The site on this YkgJ family cysteine cluster protein posed a problem of mixed chemistry. Aromatic and aliphatic side chains lay among acidic and basic ones across helices, loops and a strand edge, so a binder had to cover nonpolar surface while finding partners for the charges beside it.

Target sequence: METSADEMKENIKKIYKRLDQVSPVDFDCGKLCGEVCCVYDAEDYHNEDLALYLLPGEELMYEDSDSFELYYVDSSEIRYPHSWKGRIYLVRCTNPPKCDRSIRPIQCRTFPLIPHLNKKGELHLIFDESEFPYKCPIIHDHIKLNDDFIKVTYETWSVLIKNPLVFDLVDMDSRIRDNRKVDYEIVI

Starting minibinder, 65 residues: QQYAELLSDEELKEYLKNRDKYTSQASKDLVKEAAADPEYYGYNSGFNPKEIRRLRKEGKLKKFK

Predicted starting complex, target first:
């Protein structure tokens, strides 16, 4: 129903607004590295290959935006949990690094923290252990994150995993990380 | 489009405690396949350039707008 979609969009707006009240650091990290995560373009990695996978409902924020290109792929074409049926949505900023910050995806807003479910079923936030082709000074120099950012991000993911699609996605990602025996740093 | 009904606090607690019980064998197999693929980055990174490139080349990444 229209009300259900409107409710989902409003819930996403509330999440975005809450996350905008905190910042991982007190300074503009883009000035440290030249906004490399937004404008990176190298032989093996091009800016057009940089896209963010959306959580359920986030696509509703982009249907009318000119700042981001909204894409989708059928769930059968990628390695997503089987509970995800139909379209998986992705976005790419059309004019990096000048993205519309008011509609940045949750994953952009919560960087460098990612959720991890351990074997005991406890939700943690860990530093993103991905091998990026660029150097984010927060990750590589172990810059201390603001406590309110950690707290708000944890609270956000604690609510997000009540969506069984989000739960399955975080669960799959966590199991893959555990199977690879990745050495990760727990923040909370 | 996928507006799944939210888990109650009790359902979430049960799912967390018994993750393997609620995970299909197909999903467990998918985890093993993905873990073995050095080019799989996971959804968290938001950064799967080879997968995005492949999907675009194969015409499977569709522009919504």
């Amino acid at each position: 129903m229209e009300t259900s979609a409107d409710e989902m969009k409003e819930n996403i707006k509330k999440i975005y607004k809450r996350l905008d009240q905190v910042s991982p650091v007190d300074f503009d990290c883009g000035k440290l590295c030249g906004e490399v995560c937004c404008v990176y373009d190298a032989e093996d990695y091009h800016n057009e290959d940089l896209a963010l996978y959306l959580l359920p409902g986030e696509e509703l924020m982009y249907e009318d935006s000119d700042s981001f290109e909204l894409y989708y792929v059928d769930s059968s074409e990628i390695r997503y949990p089987h509970s995800w049926k139909g379209r998986i949505y992705l976005v790419r900023c059309t004019n990096p690094p000048k993205c519309d910050r008011s509609i940045r995806p949750i994953q952009c807003r919560t960087f460098p923290l990612i959720p991890h479910l351990n074997k005991k079923g406890e939700l943690h936030l860990i530093f993103d252990e991905s091998e990026f082709p660029y150097k984010c000074p927060i990750i590589h120099d172990h810059i201390k994150l603001n406590d309110d950012f950690i707290k708000v991000t944890y609270e956000t993911w604690s609510v997000l995993i009540k969506n069984p699609l989000v739960f399955d996605l975080v669960d799959m990602d966590s199991r893959i990380r555990d199977n690879r025996k990745v050495d990760y740093e727990i923040v909370i | 489009q996928q507006y799944a009904e939210l888990l109650s606090d009790e359902e979430l607690k049960e799912y967390l405690k018994n993750r393997d019980k609620y995970t299909s064998q197909a999903s467990k197999d998918l985890v093993k396949e993905a873990a073995a693929d050095p080019e799989y980055y996971g959804y968290n990174s938001g950064f799967n350039p080879k997968e995005i490139r492949r999907l675009r080349k194969e015409g499977k990444l569709k522009k919504f707008k």

All structures and binding effects here were predicted by a model, not measured in a laboratory. Each variant was built on the current lead, initially the starting design.

## Variant 1: L7I/Y43A/F64Y

All three changes fell in binder loops. Leu7 had rested against target Lys162 and Pro164, Tyr43 against target Leu55, Gln107 and Leu169, and Phe64 against target Leu70 and Tyr72. Carrying L7I/Y43A/F64Y, the binder was about unchanged in predicted binding, and the current lead stayed.

Ile7 and Tyr64 preserved their backbone hydrogen bonds, and Tyr64 also reached target Tyr89. Ala43 settled among target Tyr53, Tyr80 and Leu169, suggesting that the tyrosine ring there was dispensable.

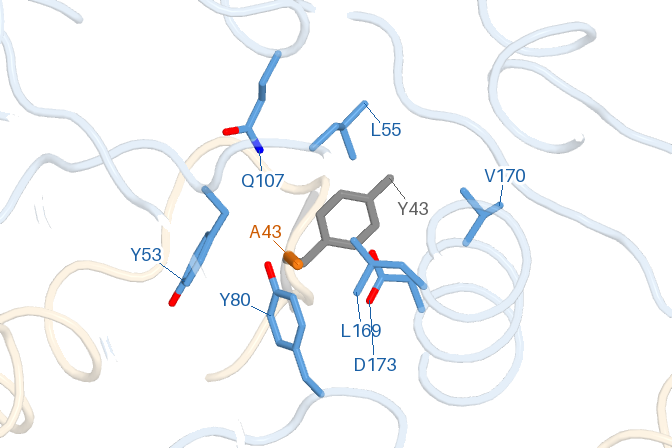
Y43A near target Tyr53, Tyr80 and Leu169, with the old side chain gray, the new one orange and target residues blue. Throughout, dashed lines are the polar contacts of just the one model drawn; the description keeps to bonds found in a majority of the models.

## Variant 2: Q2F/L16I/N44S

Binder Gln2 had touched target Leu165, and Leu16, in the first helix, had covered target Leu117, Gly121 and Phe167. Asn44, in the central loop, had met target Ile114 and hydrogen-bonded to Asp173. Per the model, Q2F/L16I/N44S probably left recognition of the target intact, and the current lead was retained.

Phe2 lay against target Glu2, Ile16 lost Leu117, and Ser44 still bonded to Asp173. A smaller polar side chain apparently sufficed at position 44.

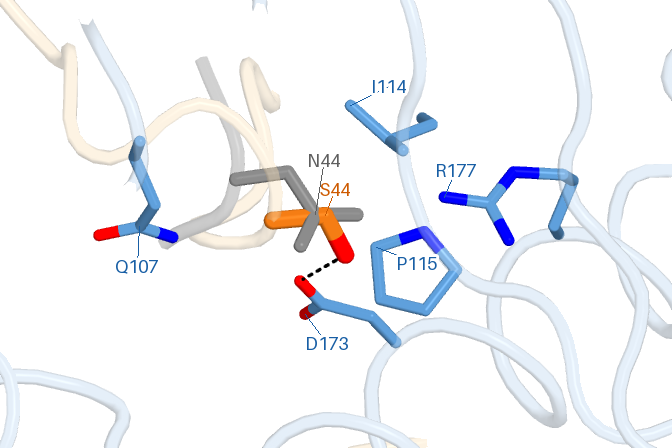
N44S beside target Gln107, Ile114 and Asp173.

## Variant 3: L30I/E33D

In the binder's second helix, Leu30 had leaned on target Arg79 and Met172, while Glu33 only grazed Arg79. Against the current lead, the L30I/E33D variant roughly tied on predicted affinity and was not kept.

Ile30 held the same partners, and Asp33 formed a salt bridge with target Arg79. Such a pair may earn little more than it costs to strip water from the charges.

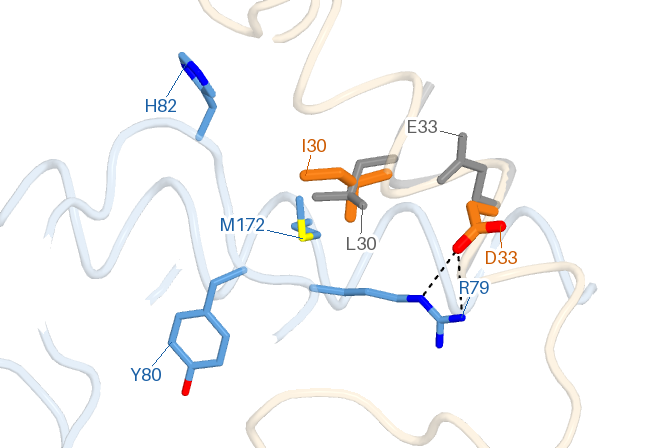
L30I/E33D with target Arg79, Tyr80, His82 and Met172.

## Variant 4: L16Q/Y40F

Binder Leu16 had made nonpolar contact with target Leu117, Gly121 and Phe167. The binder's loop residue Tyr40 had lain against target Arg79 and Ile176, its backbone bonded to Arg180. Relative to the current lead, L16Q/Y40F seemed in the model to favor complex formation, and both changes were carried forward.

Gln16 stayed against target Phe167 and added a hydrogen bond to the Gly121 backbone, while Phe40 reproduced the tyrosine's contacts. Elsewhere, binder Ala26 and Ser27 engaged target His82. An amide plausibly suited a spot where backbone bordered an aromatic ring, although neither change was tested alone.

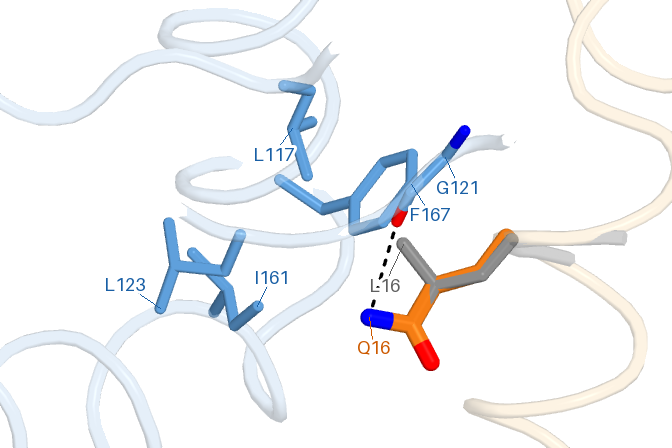
L16Q near target Leu117, Gly121 and Phe167.

## Variant 5: D20G/D37E

Two binder loop aspartates had formed salt bridges, Asp20 with target Arg175 and Asp37 with target Arg79. The computed verdict on D20G/D37E was a setback, so the current lead stood.

Glu37 maintained its bridge, but Gly20 had no lasting contact, and the binder let go of target His82. The missing charge pair and glycine's flexibility were the likelier causes.

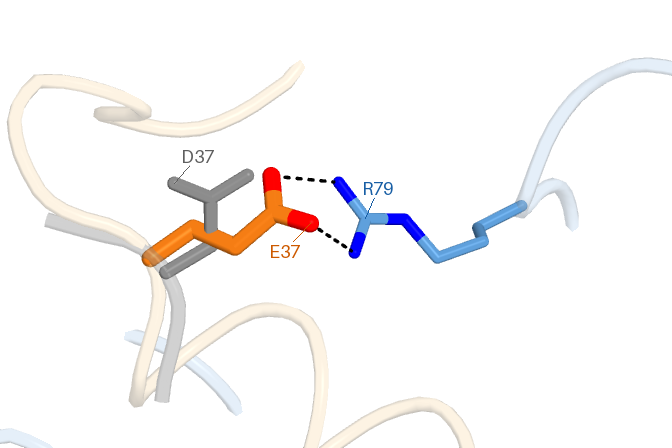
D37E beside target Arg79.

## Variant 6: D9E/P49A

Asp9, in the binder's first helix, had paired with target Lys162. Pro49, in the third, had touched target Tyr45, Asp49 and Phe132. With D9E/P49A, predicted binding was impaired compared with the current lead, and the changes were dropped.

Glu9 kept the salt bridge, whereas Ala49 no longer reached target Phe132. Losing proline's surface and rigidity may have hurt, though the longer acid could also have carried a cost.

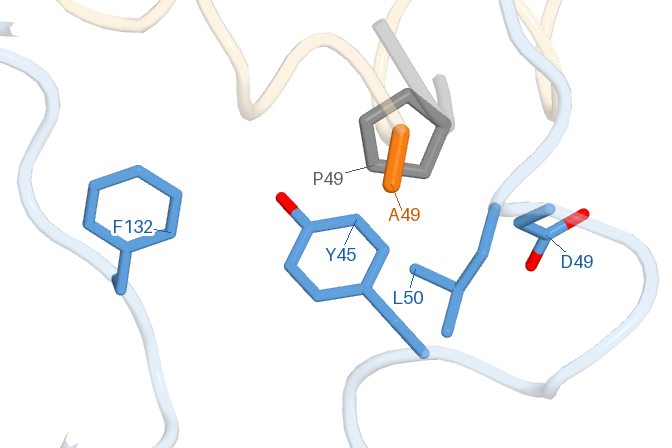
P49A among target Tyr45, Asp49, Leu50 and Phe132.

## Variant 7: L6P/Y43H/P49F

Binder Leu6 had touched target Lys162 and Asn163. Tyr43 by now sat among target Tyr53, Arg79, Tyr80 and Leu169, and Pro49 against target Tyr45, Asp49 and Phe132. According to the model, L6P/Y43H/P49F probably enhanced recognition of the target, and this variant became the current lead.

His43 retained most of its neighbors, reached target Met172 and gained a side-chain hydrogen bond to Asp173. Phe49 spread over target Tyr40, Tyr45, Asp49 and Leu50, while Pro6 touched only Lys162. A donor for the carboxylate, broader aromatic contact and a stiffer loop could each have contributed.

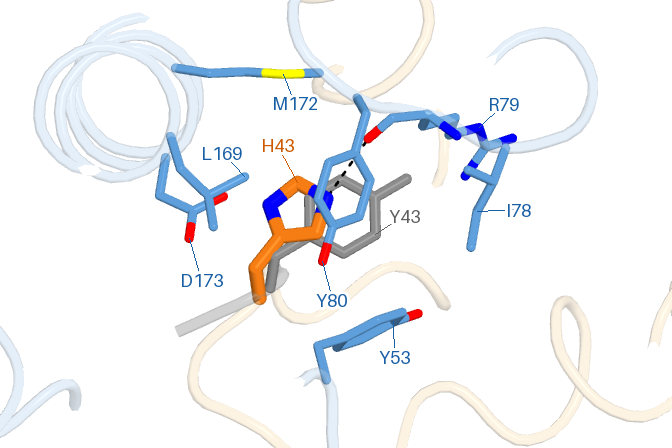
Y43H amid target Tyr53, Tyr80, Met172 and Asp173.

## Variant 8: D9E/S27A/N48T

Binder Asp9 had bridged to target Lys162. Ser27, in the second helix, had hydrogen-bonded to the target His82 backbone, and loop residue Asn48 to target Tyr53. The D9E/S27A/N48T variant lost to the current lead on predicted affinity and was set aside.

Glu9 again held its bridge, but Ala27 merely brushed target His82, and Thr48 bonded to the target Ala51 backbone instead of Tyr53. The lost hydrogen bonds offered one explanation, though D9E was shared with the previous setback.

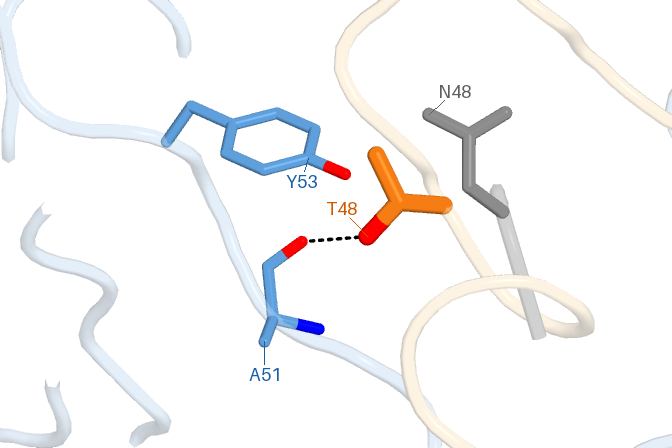
N48T beside target Ala51 and Tyr53.

## Variant 9: A35K/F64A/K65R

Ala35, in the binder's second helix, had fitted against target Ile176, its backbone bonded to Arg180. In the tail, Phe64 had covered target Glu63, Leu70 and Tyr89, and Lys65 had paired with target Asp64. Relative to the current lead, A35K/F64A/K65R was predicted to disfavor complex formation and went no further.

Lys35 made only glancing contact. Ala64 held on to target Leu70 alone, and Arg65 bonded to target backbone without the salt bridge. Reduced nonpolar contact in both regions probably contributed.

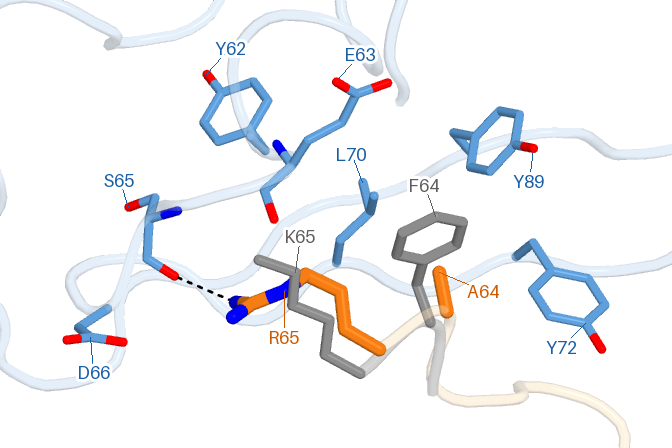
F64A/K65R near target Glu63, Ser65, Leu70 and Tyr89.

## Variant 10: E5Q/H43D/K62E

Binder Glu5 had engaged the target's amino terminus, His43 had bonded to target Asp173 beside Tyr53 and Tyr80, and Lys62 had paired backbones with target Tyr72. In sum, E5Q/H43D/K62E was a predicted setback, leaving the current lead in place.

Gln5 touched only target Met1, and Glu62 preserved the backbone pairing. Asp43 found target Arg177 but lost the aromatic neighbors and sat close to Asp128 and Asp173. Repulsion and poorer packing may have outweighed its new salt bridge.

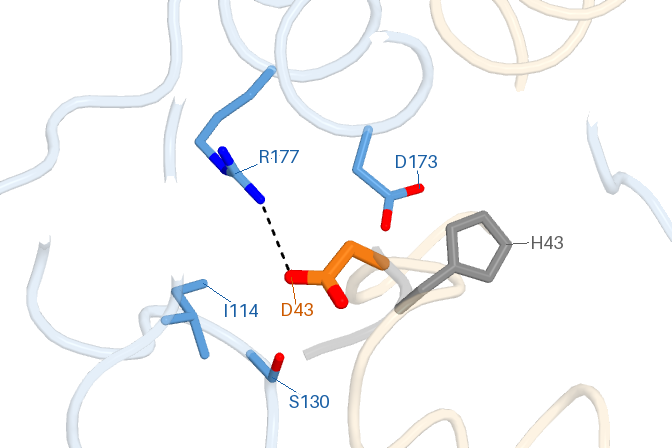
H43D near target Asp173 and Arg177, with the old binder laid onto the new pose.

## Variant 11: A4S/L7Q/R56E

Binder Ala4 had skimmed target Thr3, while Leu7 had lain on target Lys162 and Pro164 with a backbone hydrogen bond. Arg56, in the third helix, had engaged target Asp49 and the Glu48 backbone. Carrying A4S/L7Q/R56E, the binder was severely impaired in modelled binding, and the current lead remained.

Ser4 stayed peripheral, Gln7 disengaged, and binder Tyr3 lost contacts near the target's amino terminus. Glu56 turned to target Arg92. Either removing a hydrophobic anchor or reversing the charge facing Asp49 could have explained the loss.

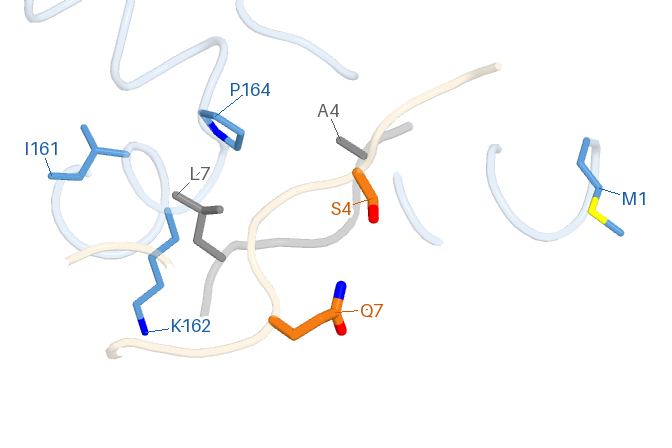
A4S/L7Q with target Met1, Ile161, Lys162 and Pro164.

## Variant 12: P6D/Y15R

Binder Pro6 had touched target Lys162, and Tyr15, in the first helix, had rested on target Pro164 and Phe167. Per the model, P6D/Y15R probably impaired recognition by a wide margin, and it was discarded.

The binder shifted on the target. Asp6 had no stable partner, and Arg15 paired with target Asp28 and Glu35 on a different patch. Arginine was likely a poor substitute for an aromatic ring on the original nonpolar surface.

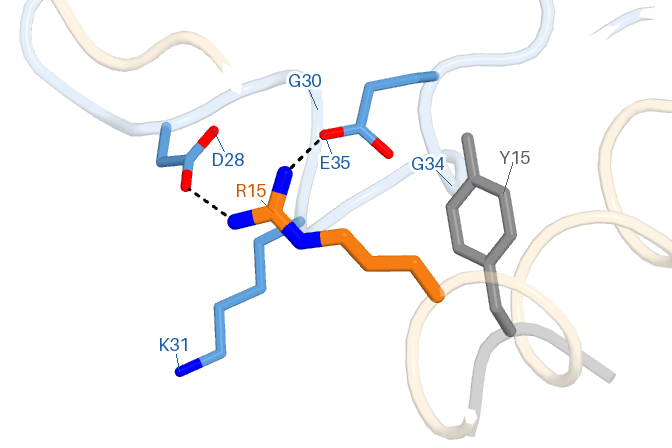
Y15R near target Asp28, Lys31 and Glu35, with the old binder laid onto the new pose.

## Variant 13: Y15E/F40L/N44D

Binder Tyr15 had covered target Pro164 and Phe167, and Phe40 had met target Arg79, Ile176 and Arg180. Asn44 had touched target Ile114, its backbone bonded to Gln107. Against the current lead, Y15E/F40L/N44D lost heavily on predicted affinity and was not adopted.

Glu15 retained only target Phe167, and Leu40 only Arg79. Asp44 bridged to target Arg177 but lay beside Asp173. Thinner hydrophobic contact and adjacent negative charges probably acted together.

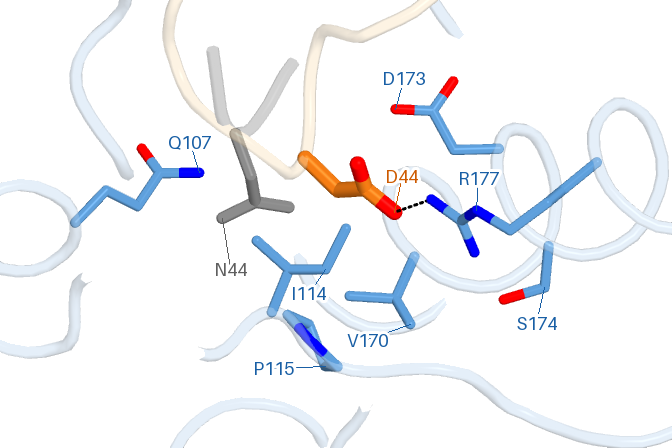
N44D among target Gln107, Ile114, Asp173 and Arg177.

## Variant 14: Y15R/S24I/N44S

Binder Tyr15 had lain on target Pro164 and Phe167, loop residue Ser24 had scarcely reached target His82, and Asn44 had contacted target Gln107 and Ile114. Relative to the current lead, Y15R/S24I/N44S appeared in the model to strongly disfavor complex formation, and it was dropped.

The pose moved again, with Arg15 at target Asp28 and Glu35. Ile24 met the target from Pro133 to Lys135, and Ser44 bonded to Asp173. Since N44S had been tolerated earlier and both shifted poses shared Y15R, the arginine was the main suspect.

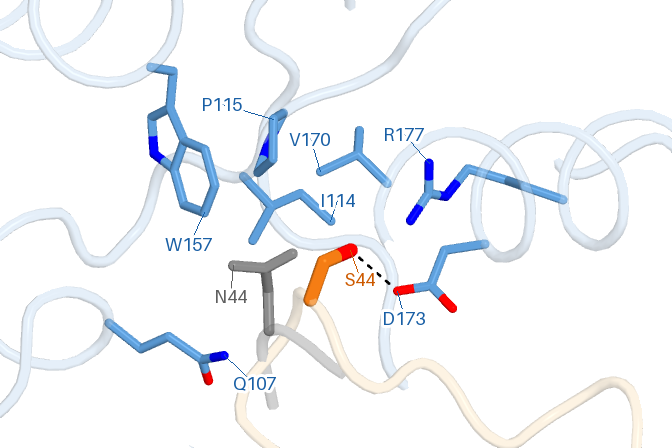
N44S near target Ile114, Val170 and Asp173.

## Variant 15: L12M/N44A/N48I

Leu12, in the binder's first helix, had nestled against target Ile161, Lys162 and Phe167. Asn44 had contacted target Gln107 and Ile114, and Asn48 had hydrogen-bonded to target Tyr53. The prediction for L12M/N44A/N48I was a large setback, and the current lead held.

Met12 kept the same neighbors. Ala44 touched target Pro115 and bonded through its backbone to Asp173, while Ile48 met Tyr53 without a hydrogen bond. Removing both amides may have unsettled the loop, but the contacts did not fully explain so large a loss.

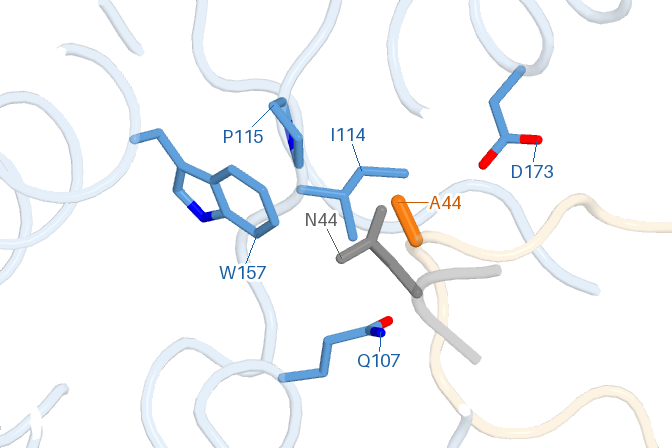
N44A near target Gln107, Ile114, Pro115 and Asp173.

## What the target wants

The best design was variant 7, which carried L6P/L16Q/Y40F/Y43H/P49F relative to the start. It was predicted to bind far better than the starting design, with a confidently modelled interface.

Final sequence: QQYAEPLSDEELKEYQKNRDKYTSQASKDLVKEAAADPEFYGHNSGFNFKEIRRLRKEGKLKKFK

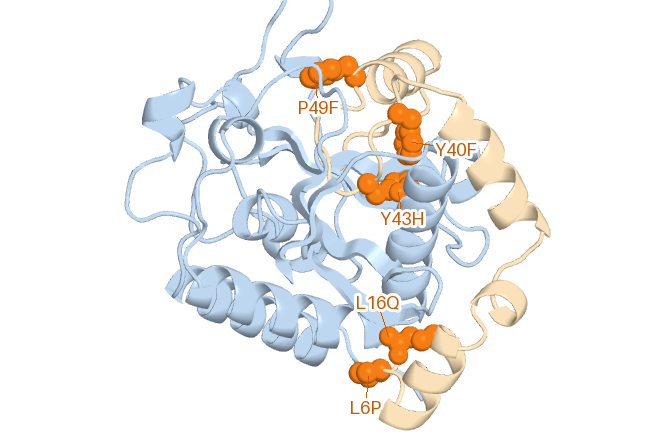
The whole final complex, with the target pale blue, the binder pale orange and side chains that differ from the start as orange spheres.

Because changes always came in groups, preferences at single positions remained inferences. The predictions favored nonpolar cover at several patches: binder leucine or isoleucine at 7 and Tyr15 around target Pro164 and Phe167, Ala35 and Phe40 against target Ile176, Phe49 beside target Tyr40 and Tyr45, and an aromatic ring at 64 over target Leu70.

Between these patches they favored neutral hydrogen-bonding side chains: binder Gln16 toward target Gly121, Ser27 toward His82, His43 toward Asp173, Asn48 toward Tyr53, and asparagine or possibly serine at 44. They also favored keeping binder Asp9, Asp20 and Arg56 opposite target Lys162, Arg175 and Asp49, respectively.

The predictions went against variants with a charge at binder position 15, an acid at 43, 44 or 56, a polar side chain at 7, or alanine at 49 or 64. New salt bridges did not rescue variants that had given up nonpolar contact.